Client: The target is an AprI/Inh family metalloprotease inhibitor from Pseudomonadota: MASSLVLPSAGSLAGQWVITDKGVSCRVRLETQEMSSANGYALTLLTPCPEQLLPASSVAWRPAPDGIELLAHDGSSTVFFSREGNHYRSDIWNDTGKILKRKAG

The starting binder is an antibody Fv: VH: QVQLQQSGPRLVRPSQTLSLTCAISGDSITASNATWSWIRQSPSRGLEWLGRTFYNDRFFNDYAVSVKSRITVNPDTSRNQFTLQLNSVTPEDTALYYCARAVHGGGISFFDYWGQGTLVTVSS VL: QSALTQPASVSGSPGQSITISCTGTSSDIGGSNSVTWYQQHPDKAPKVLLYYTNRRPSGVSSRFSGSKSGNTASLTISGLQAEDQADYHCSSSTSNSQAVFGGGTKLTVL

Predicted complex (target, then binder):
């Protein structure tokens, strides 16, 4: 394999991120504190997020192959972000949707 | 060379649990670039992905909607293997079952190594 | 029903070219999804022929090529040979990295 894909660890994904869609954004933190009911890690809103940008049920996250999955309390999926270069996109197949990007600095 | 060796019973009674094992050699079930799946094949449905397990600081699972209520995929790092459990089987679960490794990168996912296949018949 | 639609069978004579279609939706084939093709000989597991729509793994003949237009992917086999007689399966990934497959196509070499 000339170039192996390394699945990013939860620790490397943790930290502050910005979700953006159609000029609206909010900030979240991907925590490393476990949320066992969701089989994932805690998600914290750092700014208000409109429901259309992030469903209010989104309270956890987990790494997925080629993505980051946001989860409800029971572990059901609320938004799936697929890896696209240095950021993640919620509708990568149509080259649209929400963007999840690391907060600089 | 990656090889996947399957084992498990070939006849299961309706309402029982189908259990199969996939032993991995030439790679690790905790490999950072791979996921481990069960796929089945029948004449009426063709190939059907059932679910997977993969390691990222701990194991995670994903399951196809059609079987999500009945399936469990269990990794075993000490034996470098993973198992399929499919509960409450019916004759419609009769199929040739494969385990397979999926390679992931940039949104690409395909199965590059497959087990030899196990034909499981669900019949009374 | 399989998630992707393939013809049940195709046939061709040695030396000819044949094409197998695989049709899905904008949520799989039609978006930016990559398509994988598998060859399966009788009593054998499938093997990757093409991935990312048209890329060949090491050891796969250049007689196999692939393309995609809209929601339809195509596998083309040129210079058909007896050993090409097999089942051919297409696969795509959904946006959440789960696999979907076509129903499979039986290729007969006459």

Where does it sit?

Consultant: It covers the target's Arg62 to Asp66 stretch, reaching the N-terminal segment, Asn39, Tyr41, Phe80 and Trp93. All the structures and binding outcomes here are computed predictions, not measurements. Numbering is sequential along each chain, and residues without a chain label belong to the target.

Client: How does the first round fare, with heavy-chain R52L and light-chain S32G and N96D?

Consultant: The original residues rest against Pro65, Trp93 and Phe80, respectively. The set is predicted to be very harmful. No reliable pose emerges to explain why, and the start remains the template, our best design so far.

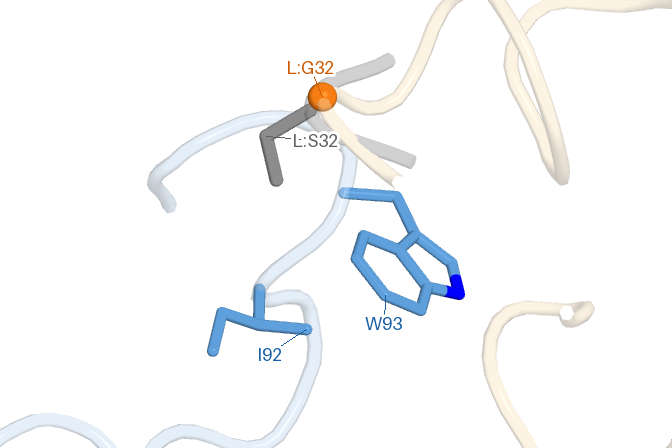
Light-chain S32G is shown near Ile92 and Trp93, with the old residue gray, the new orange and the target blue. Here and below, any dashes link polar atoms that lie close in one sampled model; only those that persist from model to model count as bonds in the text.

Client: What about heavy-chain R52Y with light-chain S97D?

Consultant: The arginine lies against Pro65, and the serine hydrogen-bonds to that proline's backbone. The calculation strongly disfavors the pair. The complex is too uncertain to assign blame.

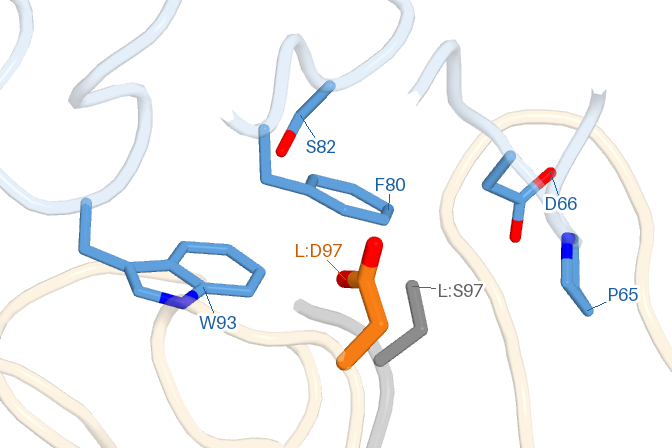
Light-chain S97D appears with target Pro65, Asp66 and Phe80.

Client: And heavy-chain R58Q with light-chain S32L?

Consultant: The arginine hydrogen-bonds to Asn39, while the serine meets Trp93. These mutations are expected to reduce affinity sharply. There is no dependable pose, though shorter glutamine might struggle to reach Asn39.

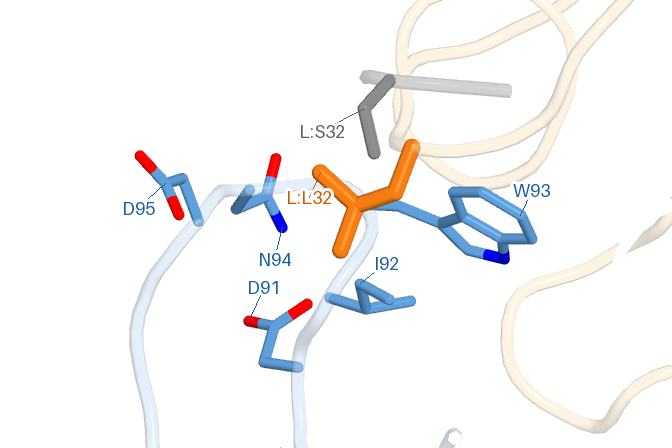
Light-chain S32L is drawn beside target Ile92, Trp93 and Asn94.

Client: What of heavy-chain F60E with light-chain S32W and N33V?

Consultant: The phenylalanine nestles against Tyr41, Arg62 and Pro63; the serine contacts Trp93, which the asparagine grazes. Together they are predicted to impair binding severely. The new contacts are uncertain, but trading a packed ring for a charge is plausibly costly.

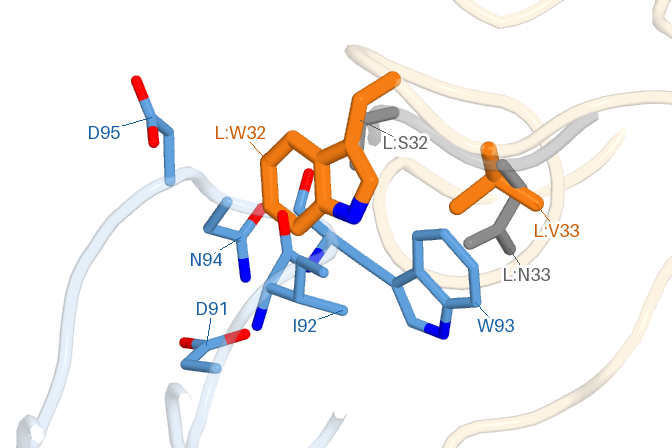
Light-chain S32W and N33V appear near target Ile92, Trp93 and Asn94.

Client: How about heavy-chain N33R alone?

Consultant: The asparagine touches Leu5. Replacing it is predicted to be harmless, with no gain, so the template stays. Arginine also reaches Leu7, but the pose shifts and backbone hydrogen bonds at Pro8 and Ala10 disappear, perhaps cancelling the benefit.

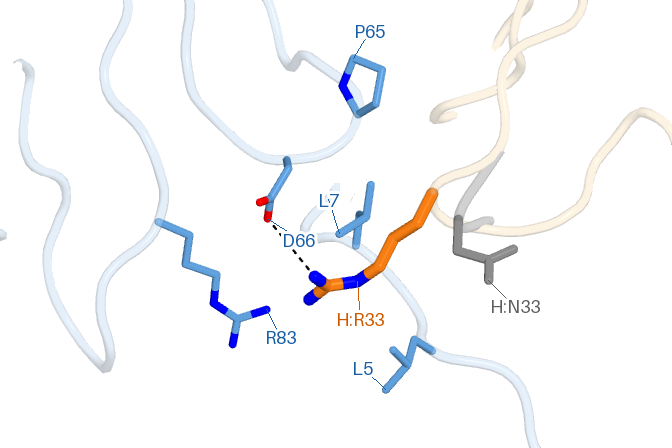
Heavy-chain N33R is shown with target Leu5, Leu7 and Pro65.

Client: And heavy-chain R58H with light-chain T94M and N96G?

Consultant: In that order, the old residues bond to Asn39, brush Trp93 and lean on Phe80. A large loss of affinity is expected. Without a trustworthy pose, the cause stays open.

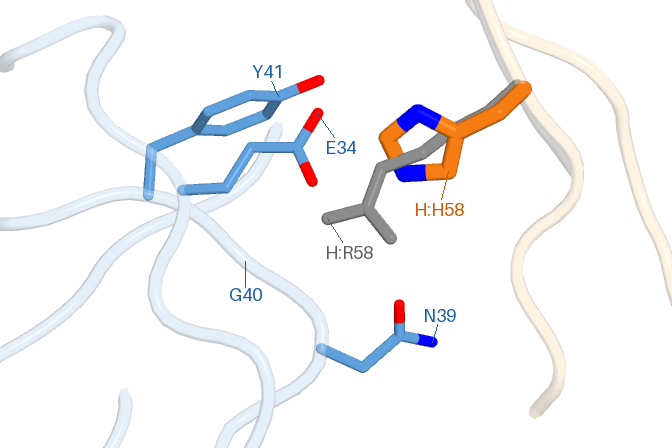
Heavy-chain R58H appears with target Glu34, Asn39 and Tyr41.

Client: What does heavy-chain G105F do?

Consultant: This CDR-H3 glycine hydrogen-bonds to Asp66 through its backbone. The mutation is predicted to improve binding greatly, giving a new template. Phenylalanine keeps that bond and settles against Met1 and Trp93. The pose shifts, and light-chain Ser32 leaves Trp93. The likely gain is burial of nonpolar surface, since both methionine and tryptophan suit an aromatic neighbor.

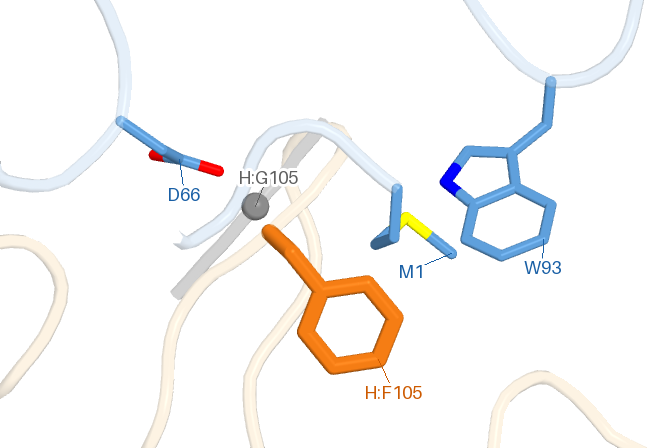
Heavy-chain G105F is drawn with target Met1, Asp66 and Trp93.

Client: What if that position takes serine, heavy-chain F105S?

Consultant: The ring being replaced spans Met1 and Trp93. Serine is expected to reduce affinity. It only skims Met1, Leu5 and Asp66, and is probably too small and polar to cover that patch.

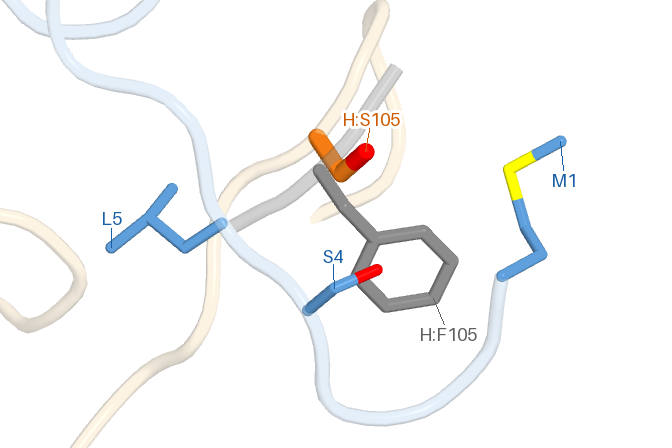
Heavy-chain F105S appears near target Met1, Ser4 and Leu5.

Client: And light-chain Y52S with N96D?

Consultant: The tyrosine lies on Trp93, while the asparagine now just brushes Glu69, Ser76 and Ser77. This round is strongly disfavored by the calculation. Serine holds no lasting contact, and aspartate grazes Ser77. Lost aromatic packing may be responsible, or an added negative charge near Glu69, despite a new salt bridge from heavy-chain Arg58 to Glu34.

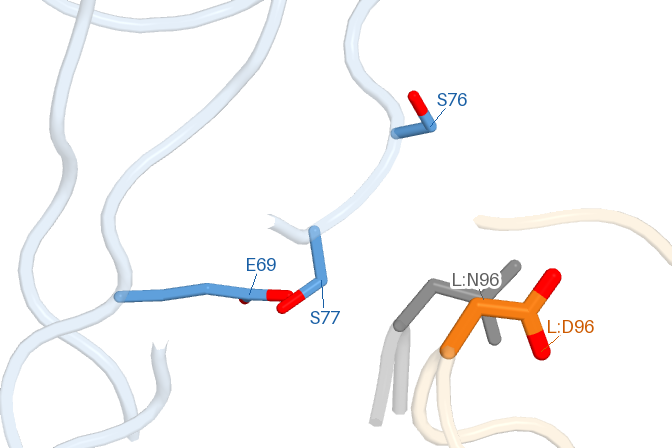
Light-chain N96D is shown with target Glu69, Ser76 and Ser77.

Client: How does light-chain S95L fare?

Consultant: In this template, the serine's backbone bonds to Ser77. Affinity is expected to stay about level, and the mutation is not kept. Leucine contacts Phe80 instead, apparently an even trade.

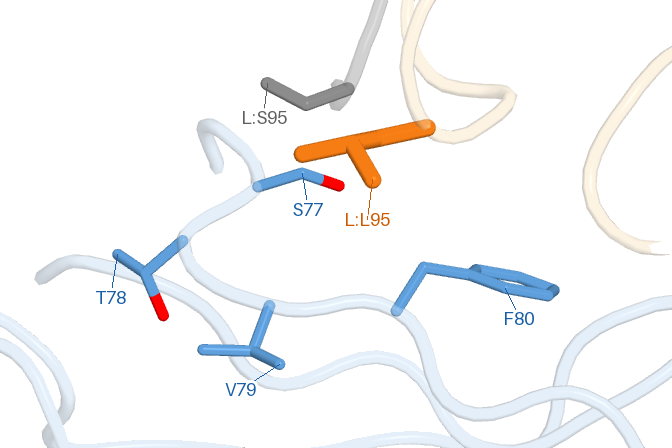
Light-chain S95L appears beside target Ser77 and Phe80.

Client: What about heavy-chain H104F and F105G with light-chain S95T?

Consultant: The histidine rests on Pro65 and Asp66, the phenylalanine on Met1 and Trp93, and the serine bonds to Ser77. The combination is predicted to be very harmful. In a shifted pose, heavy-chain Phe104 meets Leu7 and Pro65, and the threonine meets Trp93. Neither seems to replace the packing that glycine gives up.

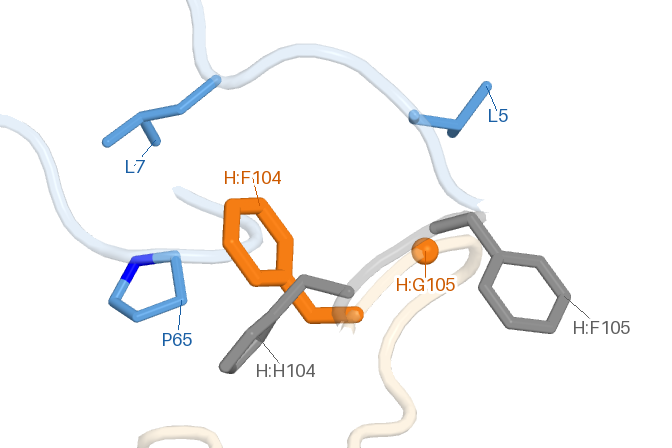
Heavy-chain H104F and F105G are drawn with target Leu5, Leu7 and Pro65.

Client: And heavy-chain F60W with light-chain S95Y?

Consultant: Here the phenylalanine touches Arg62 and Pro63, and the serine has its Ser77 bond. The calculation favors the pair, and both enter the template. Tryptophan stretches across Asn39, Gly40, Tyr41 and Arg62, while tyrosine leans on Ser77. Broader packing may outweigh a lost bond between heavy-chain Asn56 and Pro8, though neither mutation is isolated.

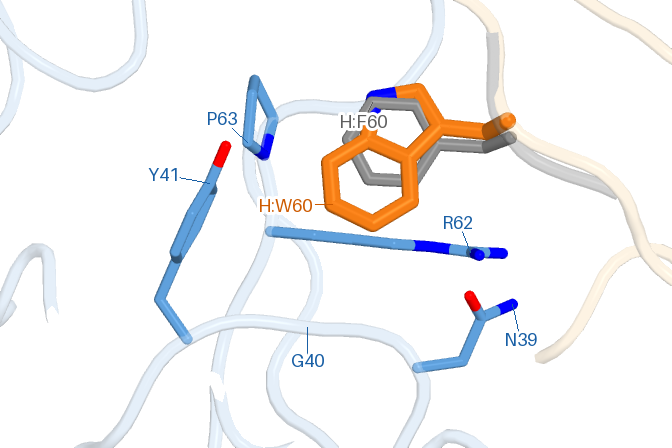
Heavy-chain F60W appears with target Asn39, Gly40, Tyr41 and Arg62.

Client: What follows from heavy-chain T35A and F54Y with light-chain Y95S?

Consultant: The threonine grazes Pro65, the phenylalanine contacts Arg62 and Pro65, and the tyrosine rests on Ser77. This set is expected to enhance affinity and becomes the template. Heavy-chain Tyr54 covers Ala64 and Pro65 and hydrogen-bonds to Arg62 and the Pro63 backbone. Alanine still grazes Pro65, and the restored serine bonds backbone to backbone with Ser77. A hydroxyl finding polar partners beside a packed ring is a plausible reason, but the mutations share the credit.

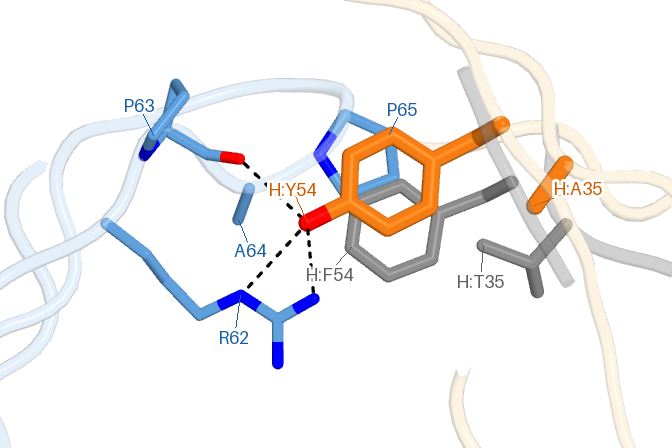
Heavy-chain F54Y and T35A are shown along target Arg62 to Pro65.

Client: How about heavy-chain W60F with F105G?

Consultant: The tryptophan covers Gly40, Tyr41, Arg62 and Pro63, and the phenylalanine covers Met1 and Trp93. Replacing both is predicted to impair binding badly. The pose moves and neither new residue keeps a stable contact, suggesting that the old rings help seat the antibody.

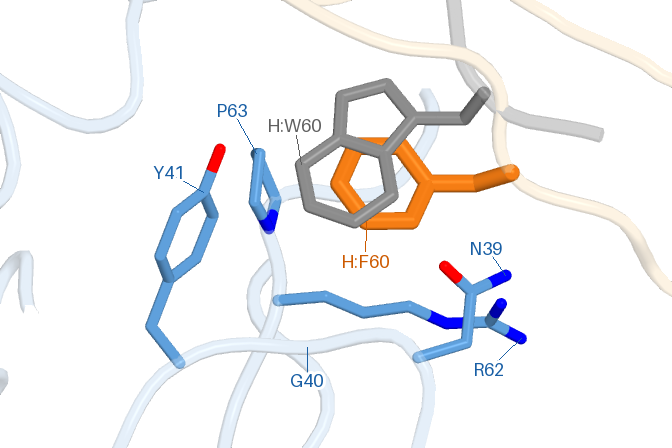
Heavy-chain W60F appears near target Tyr41, Arg62 and Pro63.

Client: And light-chain Y52F?

Consultant: That tyrosine sits against Trp93. Removing its hydroxyl is predicted to be harmless, leaving the template as it is. Phenylalanine keeps the contact, so the ring is probably what counts.

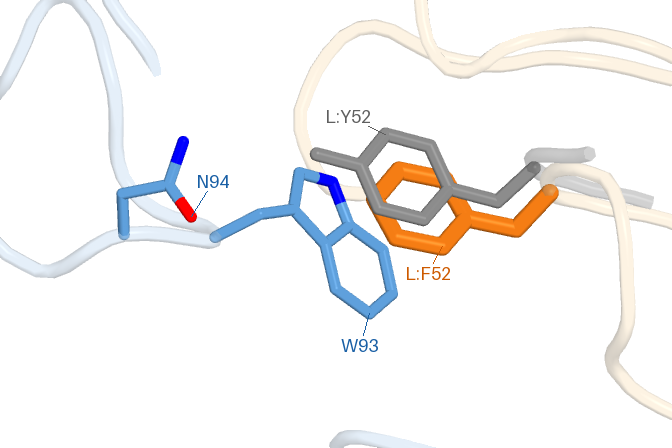
Light-chain Y52F is drawn beside target Trp93 and Asn94.

Client: What of heavy-chain A34K, G106K and F110L?

Consultant: The alanine brushes Pro65, the glycine's backbone bonds to Asp66 and Trp93, and the phenylalanine has no persistent target contact. The calculation disfavors this round. Heavy-chain Lys106 keeps the Asp66 bond and reaches Ile92 but loses the Trp93 bond; the other two gain no contacts. The loop may need glycine's flexibility, though effects within the antibody are also possible.

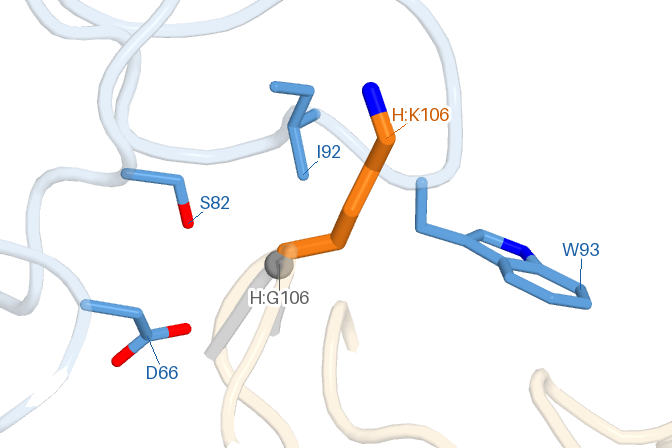
Heavy-chain G106K appears with target Asp66, Ile92 and Trp93.

Client: And heavy-chain Y54F, W60F and F105G together?

Consultant: The tyrosine bonds to Arg62 and Pro63, the tryptophan covers the patch around Tyr41, and the phenylalanine meets Met1 and Trp93. These mutations are expected to reduce affinity greatly. The pose shifts, and both new phenylalanines still pack, but the hydroxyl's bonds and the Gly40 contact vanish, while glycine merely skims Leu5 and Asp66. Those losses probably add up.

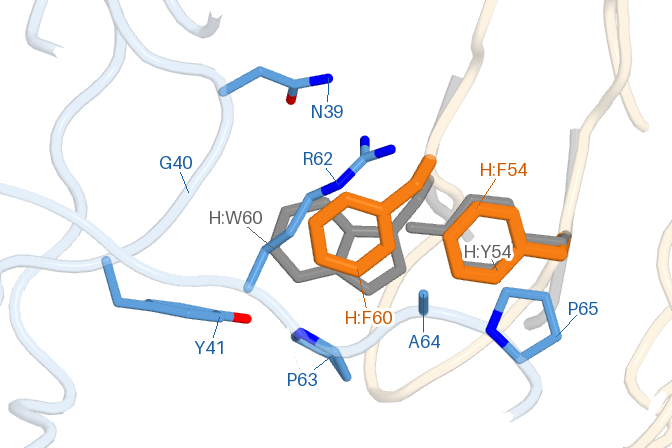
Heavy-chain W60F and Y54F are shown with target Tyr41, Arg62, Pro63 and Pro65.

Client: Which design ranks highest overall?

Consultant: The template carrying heavy-chain T35A, F54Y, F60W and G105F, with the starting light chain, is predicted to bind far better than the start: VH: QVQLQQSGPRLVRPSQTLSLTCAISGDSITASNAAWSWIRQSPSRGLEWLGRTYYNDRFWNDYAVSVKSRITVNPDTSRNQFTLQLNSVTPEDTALYYCARAVHFGGISFFDYWGQGTLVTVSS VL: QSALTQPASVSGSPGQSITISCTGTSSDIGGSNSVTWYQQHPDKAPKVLLYYTNRRPSGVSSRFSGSKSGNTASLTISGLQAEDQADYHCSSSTSNSQAVFGGGTKLTVL

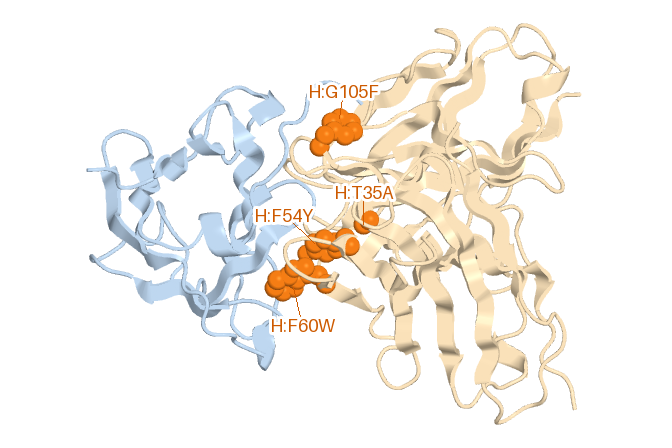
The whole complex shows the target pale blue and the binder pale orange, with side chains that differ from the start as orange spheres.

Client: So what does this target want from a binder?

Consultant: The predictions favor aromatic packing supported by hydrogen bonds. The clearest case is heavy-chain Phe105 against Met1 and Trp93, where glycine and serine both fall short. Heavy-chain Trp60 near Tyr41 and heavy-chain Tyr54 bonding to Arg62 and Pro63 are also favored, though only ever alongside other mutations. Light-chain position 52 accepts tyrosine or phenylalanine against Trp93, and light-chain position 95 accepts serine or leucine.

The predictions argue against replacing those rings with small or charged residues. More tentatively, they favor keeping heavy-chain Gly106 beside Asp66 and Trp93, along with heavy-chain Arg52, heavy-chain Arg58, light-chain Ser32 and light-chain Asn96, since every combination that alters one of them is disfavored.